# Reading a nanobody interface with ribosomal protein eL20

The target was the archaeal large ribosomal subunit protein eL20.

Target sequence: MKAFEVSGQFIESHRKWQPFALEVAAADESAAKEKTLALMGSRHKVKRKNIQIVVVKSLRVEEVTDHAVRHMLEAKK

Starting nanobody, numbered sequentially along the chain: QVQLQESGGGLVQAGGSLRLSCAASGSTRSFYWEGWYRQAPGKEREFVAAIARHGTTLYADSVKGRFTISRDNAKNTVYLQMNSLKPEDTAVYYCAVSLSSYSFHNYWGQGTQVTVSS

This is the structural model for those sequences.
């Protein structure tokens, strides 16, 4: 289980794009992207077709600030 | 609560440079992204540049290669270095931040005018 920052842009219903950046815990970059798309869909109701992921950045554990992500990294044991 | 104060705008000749600053109070490093938007007369506000919490930068196509966003965490300040300015870059530039991915709150500054003359 690794930590990633996933960032990019998405389009809201008024055709304005917005930047986003999320921290996620996932096994690899592909899983990190899928988790991000799911989170954007469930929390902000943004359809996958309206999301562009631009960068997936690997994070060291000490760089992680999201409590849920840090908990997942610790709980993988 | 986050308060944002822009500075550094002004009048500059085409081809010139300006550096905008946005000082944030109330919260640092908790922002999911920090960035700049601009609004030209008669146009909708548009995205210019953003920097994510861990350093990734994003730019609008119209400014790529000319503008650089950076952050000084010690001063709680985000900078926009604008080089090779063109008359079409003339706009009010707004600083904006997002506090958390789960809320996507945006806080905005009052704006600073940038005018690029021919």
């Amino acid at each position: 289980m690794k930590a990633f920052e996933v960032s990019g842009q998405f389009i809201e219903s008024h055709r304005k794009w917005q930047p986003f950046a999320l921290e996620v815990a996932a096994a690899d970059e592909s899983a990190a992207k899928e988790k991000t798309l799911a989170l954007m869909g469930s929390r902000h109701k943004v359809k996958r077709k309206n999301i562009q992921i631009v960068v997936v950045k690997s994070l060291r554990v000490e760089e992680v600030t999201d409590h849920a992500v840090r908990h997942m990294l610790e709980a993988k044991k | 609560q986050v308060q944002l104060q822009e500075s550094g705008g002004g009048l500059v000749q085409a081809g010139g440079s300006l550096r905008l600053s946005c000082a944030a109070s109330g919260s640092t490093r908790s922002f999911y992204w920090e960035g700049w938007y601009r609004q030209a007369p008669g146009k909708e506000r548009e995205f210019v540049a953003a920097i994510a919490r861990h350093g990734t930068t994003l730019y609008a196509d119209s400014v790529k290669g000319r503008f650089t966003i950076s952050r000084d965490n010690a001063k709680n300040t985000v900078y926009l270095q604008m080089n090779s300015l063109k008359p079409e870059d003339t706009a009010v530039y707004y600083c904006a931040v997002s506090l958390s991915s789960y809320s996507f709150h945006n806080y905005w500054g009052q704006g600073t005018q940038v005018t690029v003359s021919s």

Every structure here was predicted, and every statement about binding was inferred from those predictions, with nothing measured.

## CDR2 and its neighbor in CDR1

Arg53→Ser seemed to diminish predicted affinity relative to the parent sequence, the best design so far. In the nanobody's CDR2 loop, Arg53 had formed a salt bridge with the target's Glu23, and had both hydrogen-bonded to and packed against the target's Thr65. Serine is short and uncharged, so it probably could not replace that arrangement, and the candidate could not be placed reliably on the target.

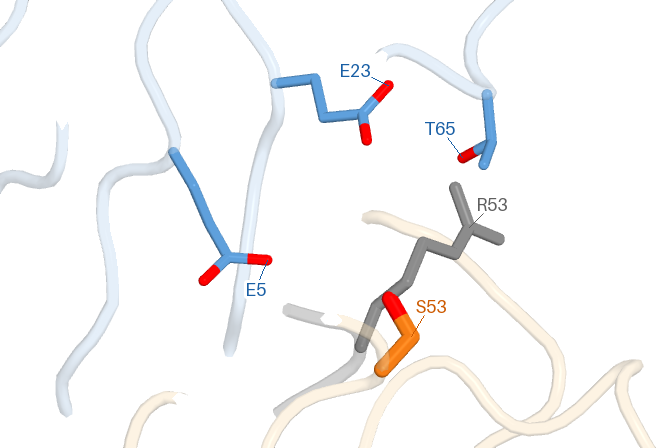
Arg53→Ser near the target's Glu5, Glu23 and Thr65, with the old side chain in gray, the new one in orange and target residues in blue. These views use one predicted model apiece and draw its polar contacts as dashes; the text follows the consensus of the predictions, so the two can differ.

According to the prediction, the Thr56→His variant bound worse than the parent sequence. This CDR2 threonine had rested against Val55, on a strand of the target. With histidine there was no trustworthy model of the complex. A bulky ring may simply have been too much for the spot.

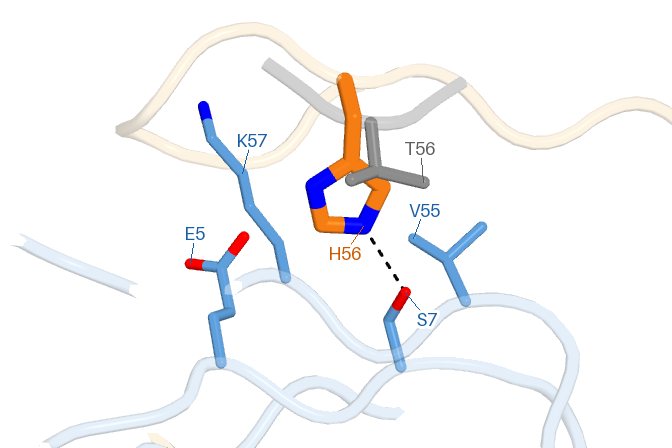
Thr56→His with the target's Glu5, Ser7, Val55 and Lys57.

Modelled binding remained comparable after Ala52→Pro. The CDR2 alanine had only grazed the target's Glu5, Ser7 and Ala21, whereas proline packed against Ser7. The nanobody's Glu44 gained a salt bridge to the target's Lys16, and its Gly55 a backbone hydrogen bond to Glu5, but its His54 lost a hydrogen bond to Glu23. These changes may have offset each other, and the parent sequence stayed.

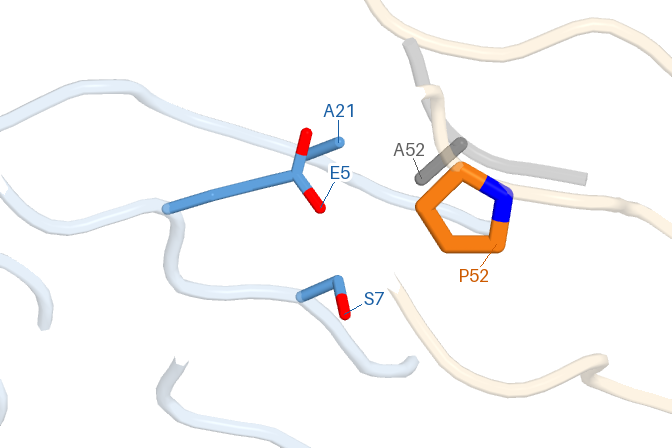
Ala52→Pro with the target's Glu5, Ser7 and Ala21.

I'd call Trp33→Phe neutral for predicted binding. In CDR1, tryptophan had lain against the target's Pro19 and Phe20. Phenylalanine kept both contacts and added Ala21, suggesting that a smaller aromatic ring could cover this nonpolar patch about as well. It was not carried forward.

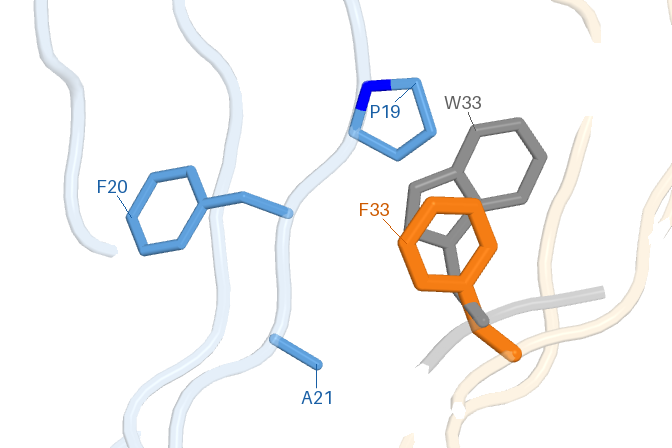
Trp33→Phe with the target's Pro19, Phe20 and Ala21.

## CDR2 against the target's strands

The computed effect of His54→Phe on binding was negative. This CDR2 histidine had made backbone hydrogen bonds with the target's Glu5 and Lys57, packed against those two plus Leu59 and Glu63, and hydrogen-bonded to Glu23. Phenylalanine gave no dependable binding pose. Its ring is larger and lacks histidine's nitrogens, which plausibly made it a poor match for such charged surroundings.

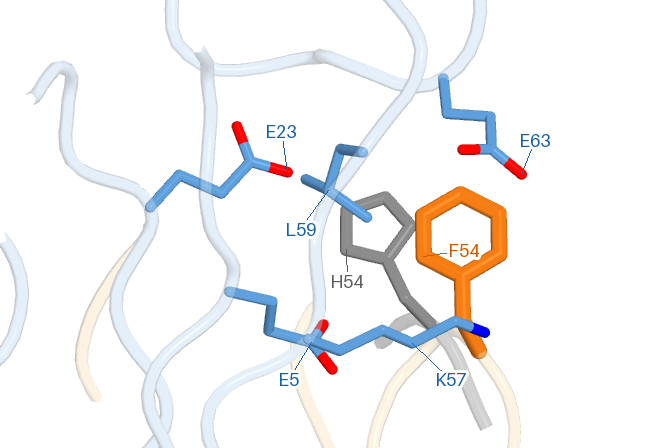
His54→Phe with the target's Glu5, Glu23, Lys57, Leu59 and Glu63.

For Thr56→Ser, the predicted outcome was a gain of affinity, and this candidate became the parent sequence. Serine packed against the target's Val55 just as threonine had, so the contacts did not explain the gain. Taken with the histidine result, dropping a methyl group hinted that this CDR2 position preferred a small side chain.

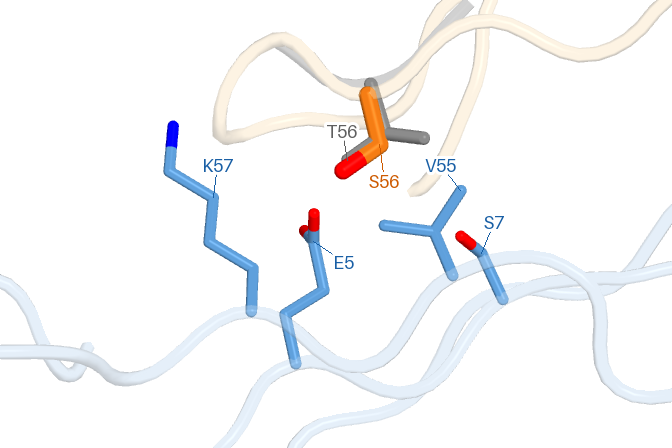
Thr56→Ser with the target's Glu5, Ser7, Val55 and Lys57.

His54→Phe, now made alongside Ser56, seemed to diminish predicted affinity sharply. Histidine had still been linking the target's Glu5, Glu23, Lys57, Leu59 and Glu63, and its replacement again left the complex without a reliable model. The nearby serine apparently did nothing to make a nonpolar ring acceptable.

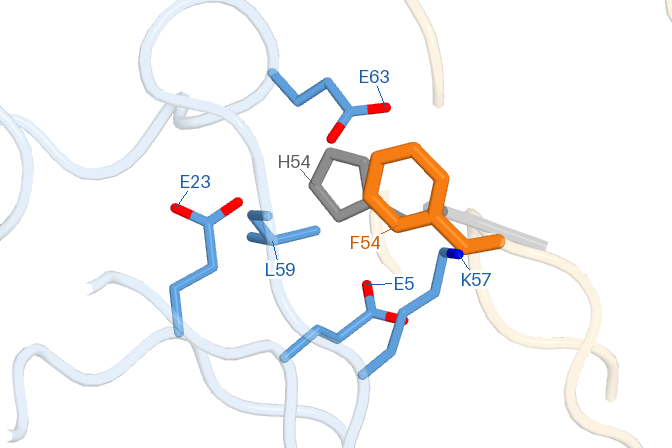
His54→Phe with the target's Glu5, Glu23, Lys57, Leu59 and Glu63.

According to the prediction, the Arg53→Pro variant bound worse than the parent sequence. Arginine's salt bridge to the target's Glu23 and its contacts with Thr65 gave way to a faint touch on Glu5. Like serine, proline has neither the reach nor the charge to engage that glutamate, which likely accounted for the loss.

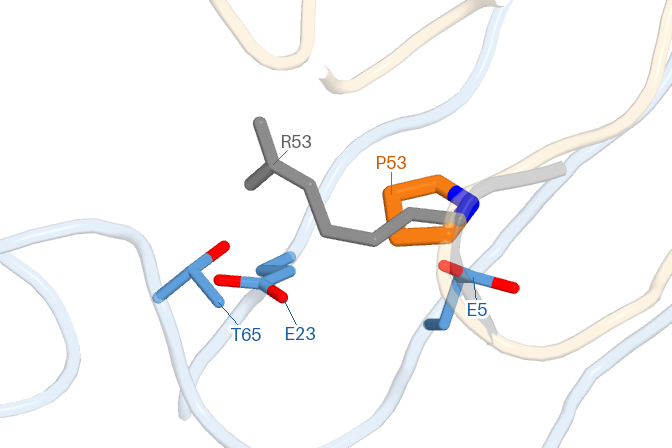
Arg53→Pro with the target's Glu5, Glu23 and Thr65.

## Position 53 and the CDR3 loop

Modelled binding deteriorated greatly after Arg53→Ser/Ser101→Thr. In the parent sequence, Arg53 had held the target's Glu23 and Thr65, while Ser101 in CDR3 had packed against the target's Leu22. The double variant had no convincing pose. Serine at 53 had already been unfavorable by itself, but threonine at 101 was never tried alone, so its share remained unknown.

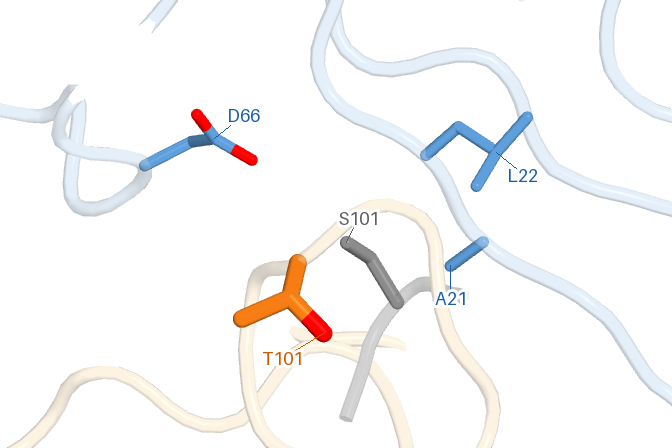
The Ser101→Thr substitution with the target's Ala21, Leu22 and Asp66.

I'd call Arg53→Leu a loser for predicted binding. Leucine preserved the packing against the target's Thr65, but lost the hydrogen bond to it and the salt bridge to Glu23. Packing alone was therefore probably not enough. What serine, proline and leucine all lacked was arginine's long reach and positively charged tip.

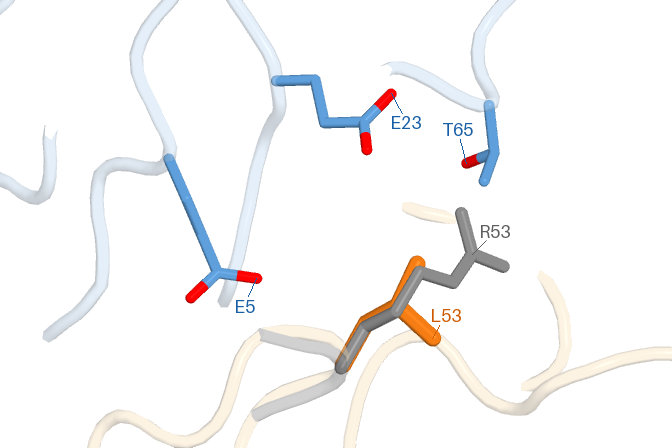
Arg53→Leu with the target's Glu5, Glu23 and Thr65.

The computed effect of Ser101→Pro on binding was positive, and proline joined Ser56 in the parent sequence. It kept serine's packing on the target's Leu22 and added a backbone-to-backbone hydrogen bond with Ala21. Next door, the nanobody's Tyr102 gained contact with the target's Met40. Proline has no backbone NH to donate, so that bond would use its carbonyl, and its rigid ring may have held CDR3 in a suitable shape.

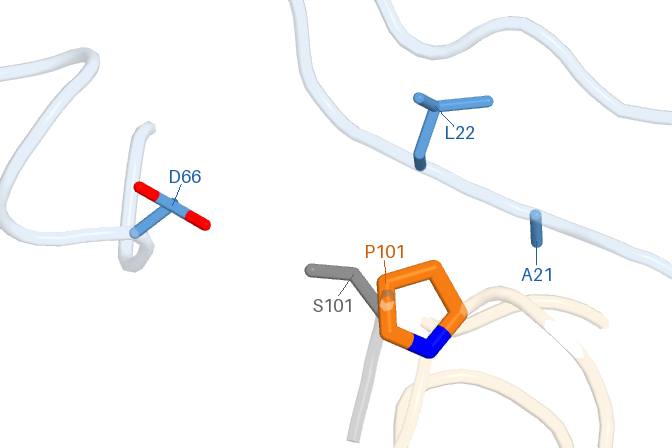
Ser101→Pro with the target's Ala21, Leu22 and Asp66.

For Pro101→Leu/Phe104→Asn, both in CDR3, the predicted outcome was a loss of affinity. Leucine still packed on the target's Leu22 but lacked the backbone bond to Ala21. Phenylalanine had leaned on the target's His44, whereas asparagine found no stable partner. The nanobody's Trp33 and Tyr102 picked up the target's Phe20 and Arg43, respectively, while its framework residues Tyr37, Glu44 and Phe47 lost packing on Gln18, Lys16 and Gln9. Either substitution could have been responsible.

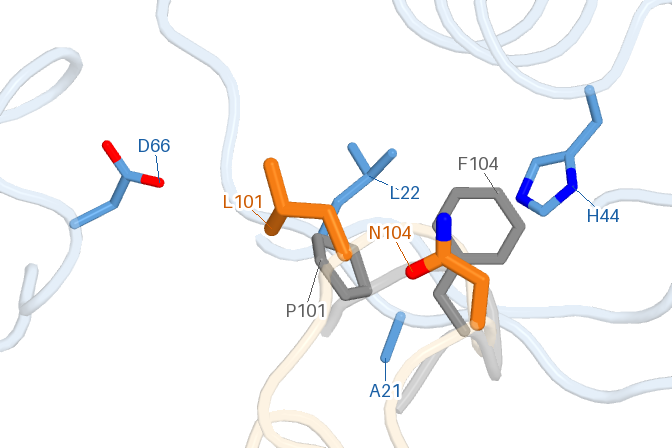
Pro101→Leu/Phe104→Asn with the target's Ala21, Leu22, His44 and Asp66.

## CDR2 around the target's Glu5 and Lys57

His54→Val seemed to diminish predicted affinity severely. Valine retained packing on the target's Glu5, Lys57 and Leu59, and the backbone bond to Lys57. Gone were the backbone bond to Glu5, the hydrogen bond to Glu23 and the packing on Glu63. The nanobody's Arg53 also traded its hydrogen bond to Thr65 for one to the Glu63 backbone, and its Glu44 left the target's Lys16. With both a larger and a smaller nonpolar residue faring poorly, histidine's combination of shape and polarity looked important.

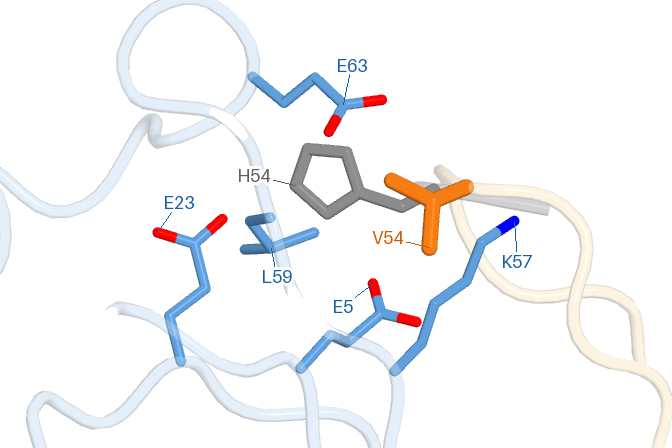
His54→Val with the target's Glu5, Glu23, Lys57, Leu59 and Glu63.

According to the prediction, the Ala52→Tyr/Gly55→Leu variant bound far worse than the parent sequence. Both original CDR2 residues had merely brushed the target, alanine at Glu5 and Ala21, glycine at Glu5 and Lys57. Tyrosine packed on the target's Ser7, Gly8 and Pro19 and hydrogen-bonded to the Gly8 backbone, while leucine made no lasting contact.

The whole nanobody shifted. Its Tyr32 gained contacts with the target's Ala21, Glu23 and Thr65, but the framework lost packing on Gln9, Lys16 and Gln18. Added bulk may have forced a poorer fit despite the new contacts, although the two substitutions could not be separated.

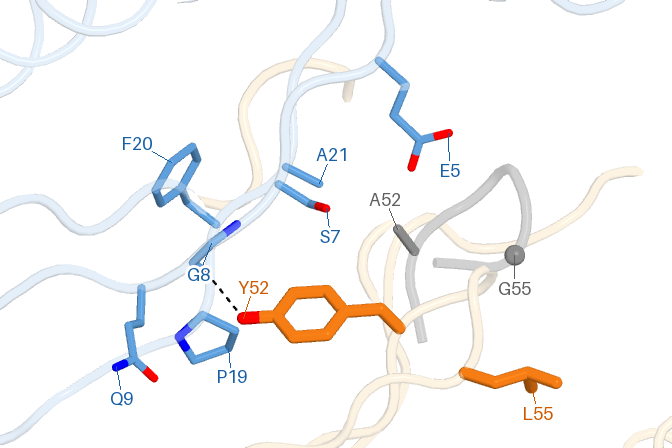
Ala52→Tyr/Gly55→Leu with the target's Glu5, Ser7, Gly8, Gln9, Pro19, Phe20 and Ala21.

Modelled binding deteriorated after Gly55→Phe. The ring made no more than glycine's glancing contact with the target's Glu5 and Lys57, and the nanobody's Glu44 and Phe47 lost their packing on Lys16 and Gln9. Glycine can adopt backbone angles that other residues resist, so its value here may have lain in shaping the CDR2 turn.

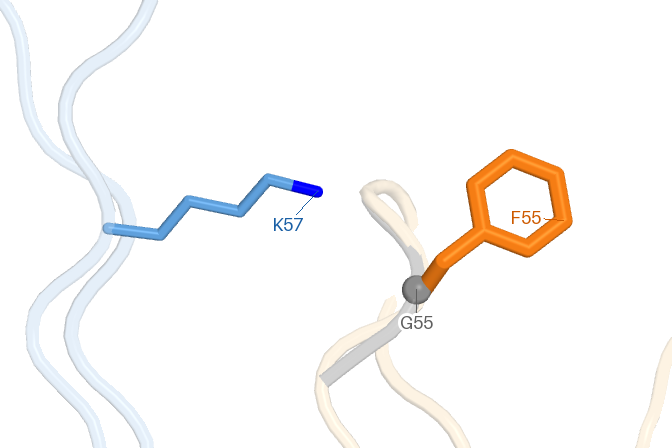
Gly55→Phe beside the target's Lys57.

I'd call Tyr59→Arg neutral for predicted binding, and it was not kept. Both residues only skimmed the target's Gln9, suggesting that this CDR2 side chain contributed little. The nanobody's Glu44 again lost its packing on the target's Lys16, this time at no evident cost, so that contact alone was unlikely to explain the earlier losses.

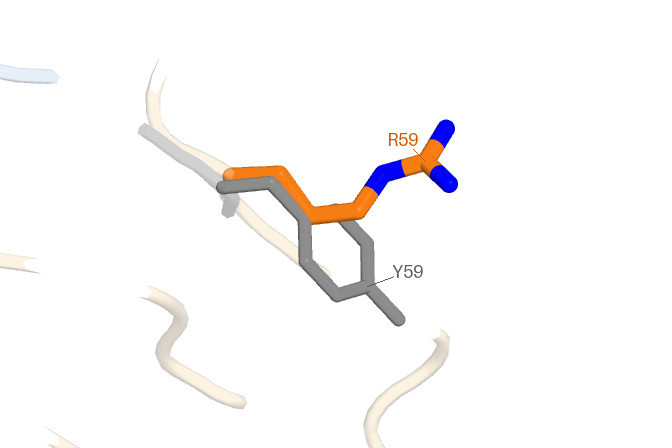
Tyr59→Arg, with no target residue close enough to be drawn.

## Position 52 and CDR3 near the target's Met40 and His44

The computed effect of Ala52→Thr/Tyr102→Phe on binding was positive, and both entered the parent sequence. In CDR2, threonine turned alanine's slight contacts into packing on the target's Glu5 and Ala21, with a hydrogen bond to Glu5. In CDR3, phenylalanine kept tyrosine's contacts with the target's helical Met40 and His44 but exchanged Leu22 for Phe20. A small hydroxyl-bearing residue suits a glutamate neighbor, and a ring without a hydroxyl suits a largely nonpolar patch. Either or both may have helped, since neither was tried alone.

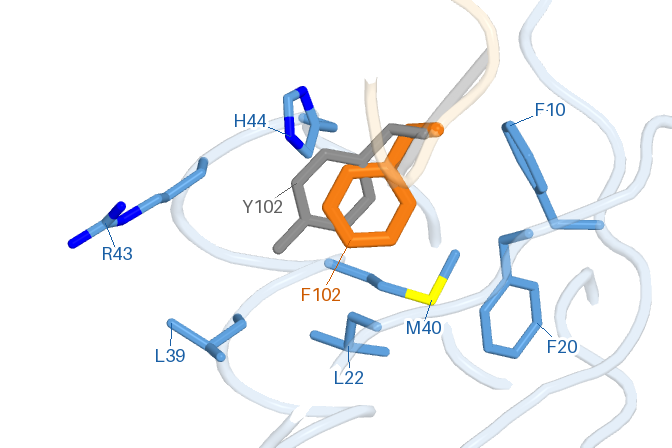
The Tyr102→Phe substitution with the target's Phe10, Phe20, Leu22, Leu39, Met40, Arg43 and His44.

For Ser103→Met, the predicted outcome was a loss of affinity. This CDR3 serine had hydrogen-bonded to the backbone of the target's Pro19, whereas methionine only grazed Gln18. The nanobody's Tyr37 also lost packing on Gln18, and its His54 lost the backbone bond to Glu5. The short hydroxyl probably pinned the loop in a way that a long, nonpolar chain could not.

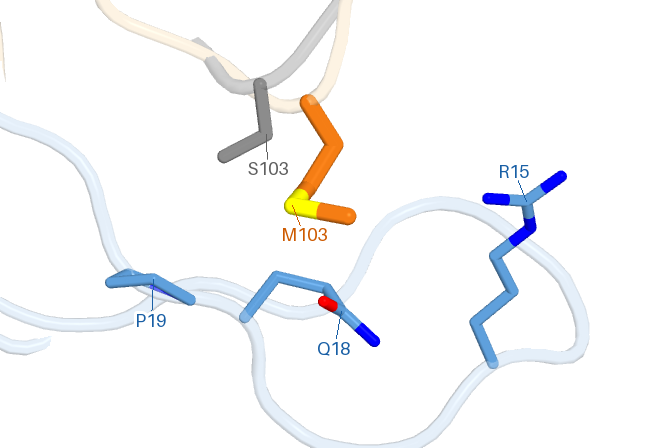
Ser103→Met with the target's Arg15, Gln18 and Pro19.

Glu34→Ser/Phe104→Tyr seemed to leave predicted affinity intact. Position 34 in CDR1 had no consistent target contact with either residue. In CDR3, tyrosine preserved phenylalanine's packing on the target's Glu12 and His44 and added a hydrogen bond to Glu12. That extra bond brought no apparent benefit to the pair, and the parent sequence stayed.

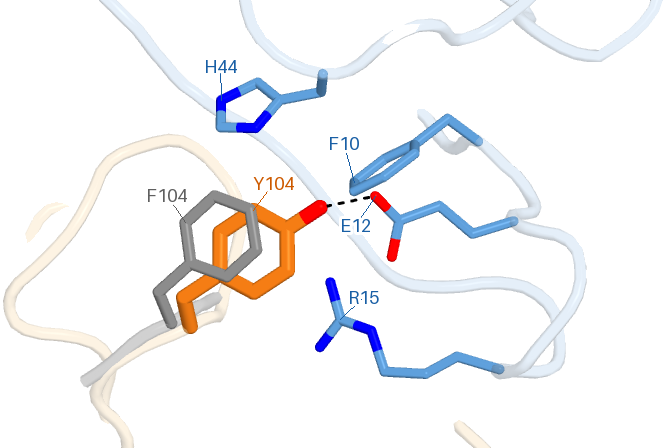
The Phe104→Tyr substitution with the target's Phe10, Glu12, Arg15 and His44.

## What the predictions favored for eL20

The best design carried Ala52→Thr/Thr56→Ser/Ser101→Pro/Tyr102→Phe. It was predicted to bind far better than the starting nanobody, through a confidently modelled interface.

Final sequence: QVQLQESGGGLVQAGGSLRLSCAASGSTRSFYWEGWYRQAPGKEREFVAAITRHGSTLYADSVKGRFTISRDNAKNTVYLQMNSLKPEDTAVYYCAVSLSPFSFHNYWGQGTQVTVSS

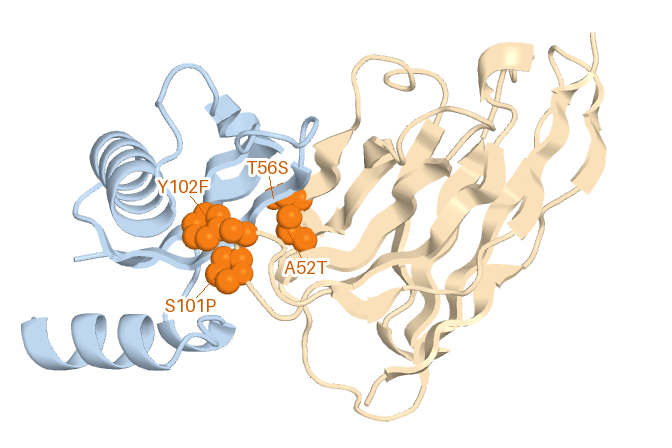
The final complex, with the target in pale blue, the nanobody in pale orange and side chains that differ from the start as orange spheres.

In CDR2, the predictions favored arginine at 53 for the target's Glu23 and Thr65, and histidine at 54 among its Glu5, Glu23, Leu59 and Glu63, with backbone bonds to Glu5 and Lys57. Every replacement tried at either position lowered predicted binding. Around that pair they favored small residues: glycine at 55, serine at 56 against the target's Val55, and threonine at 52 against Glu5, though threonine was only seen with Phe102.

In CDR3, they favored proline at 101 along the target's Ala21 and Leu22, and serine at 103 bonded to the Pro19 backbone. Aromatic rings suited position 102, against the target's Phe20, Met40 and His44, and position 104, against Glu12 and His44. Either aromatic residue tried at 33 in CDR1 served to cover the target's Pro19. The nanobody's Tyr37, Phe47 and Leu58 also supported the interface but were never varied.

The changes to avoid, going by these predictions, were removing the charge at 53, putting a nonpolar residue at 54, crowding 55 or 56, and trading the small hydroxyl at 103 for a long nonpolar chain.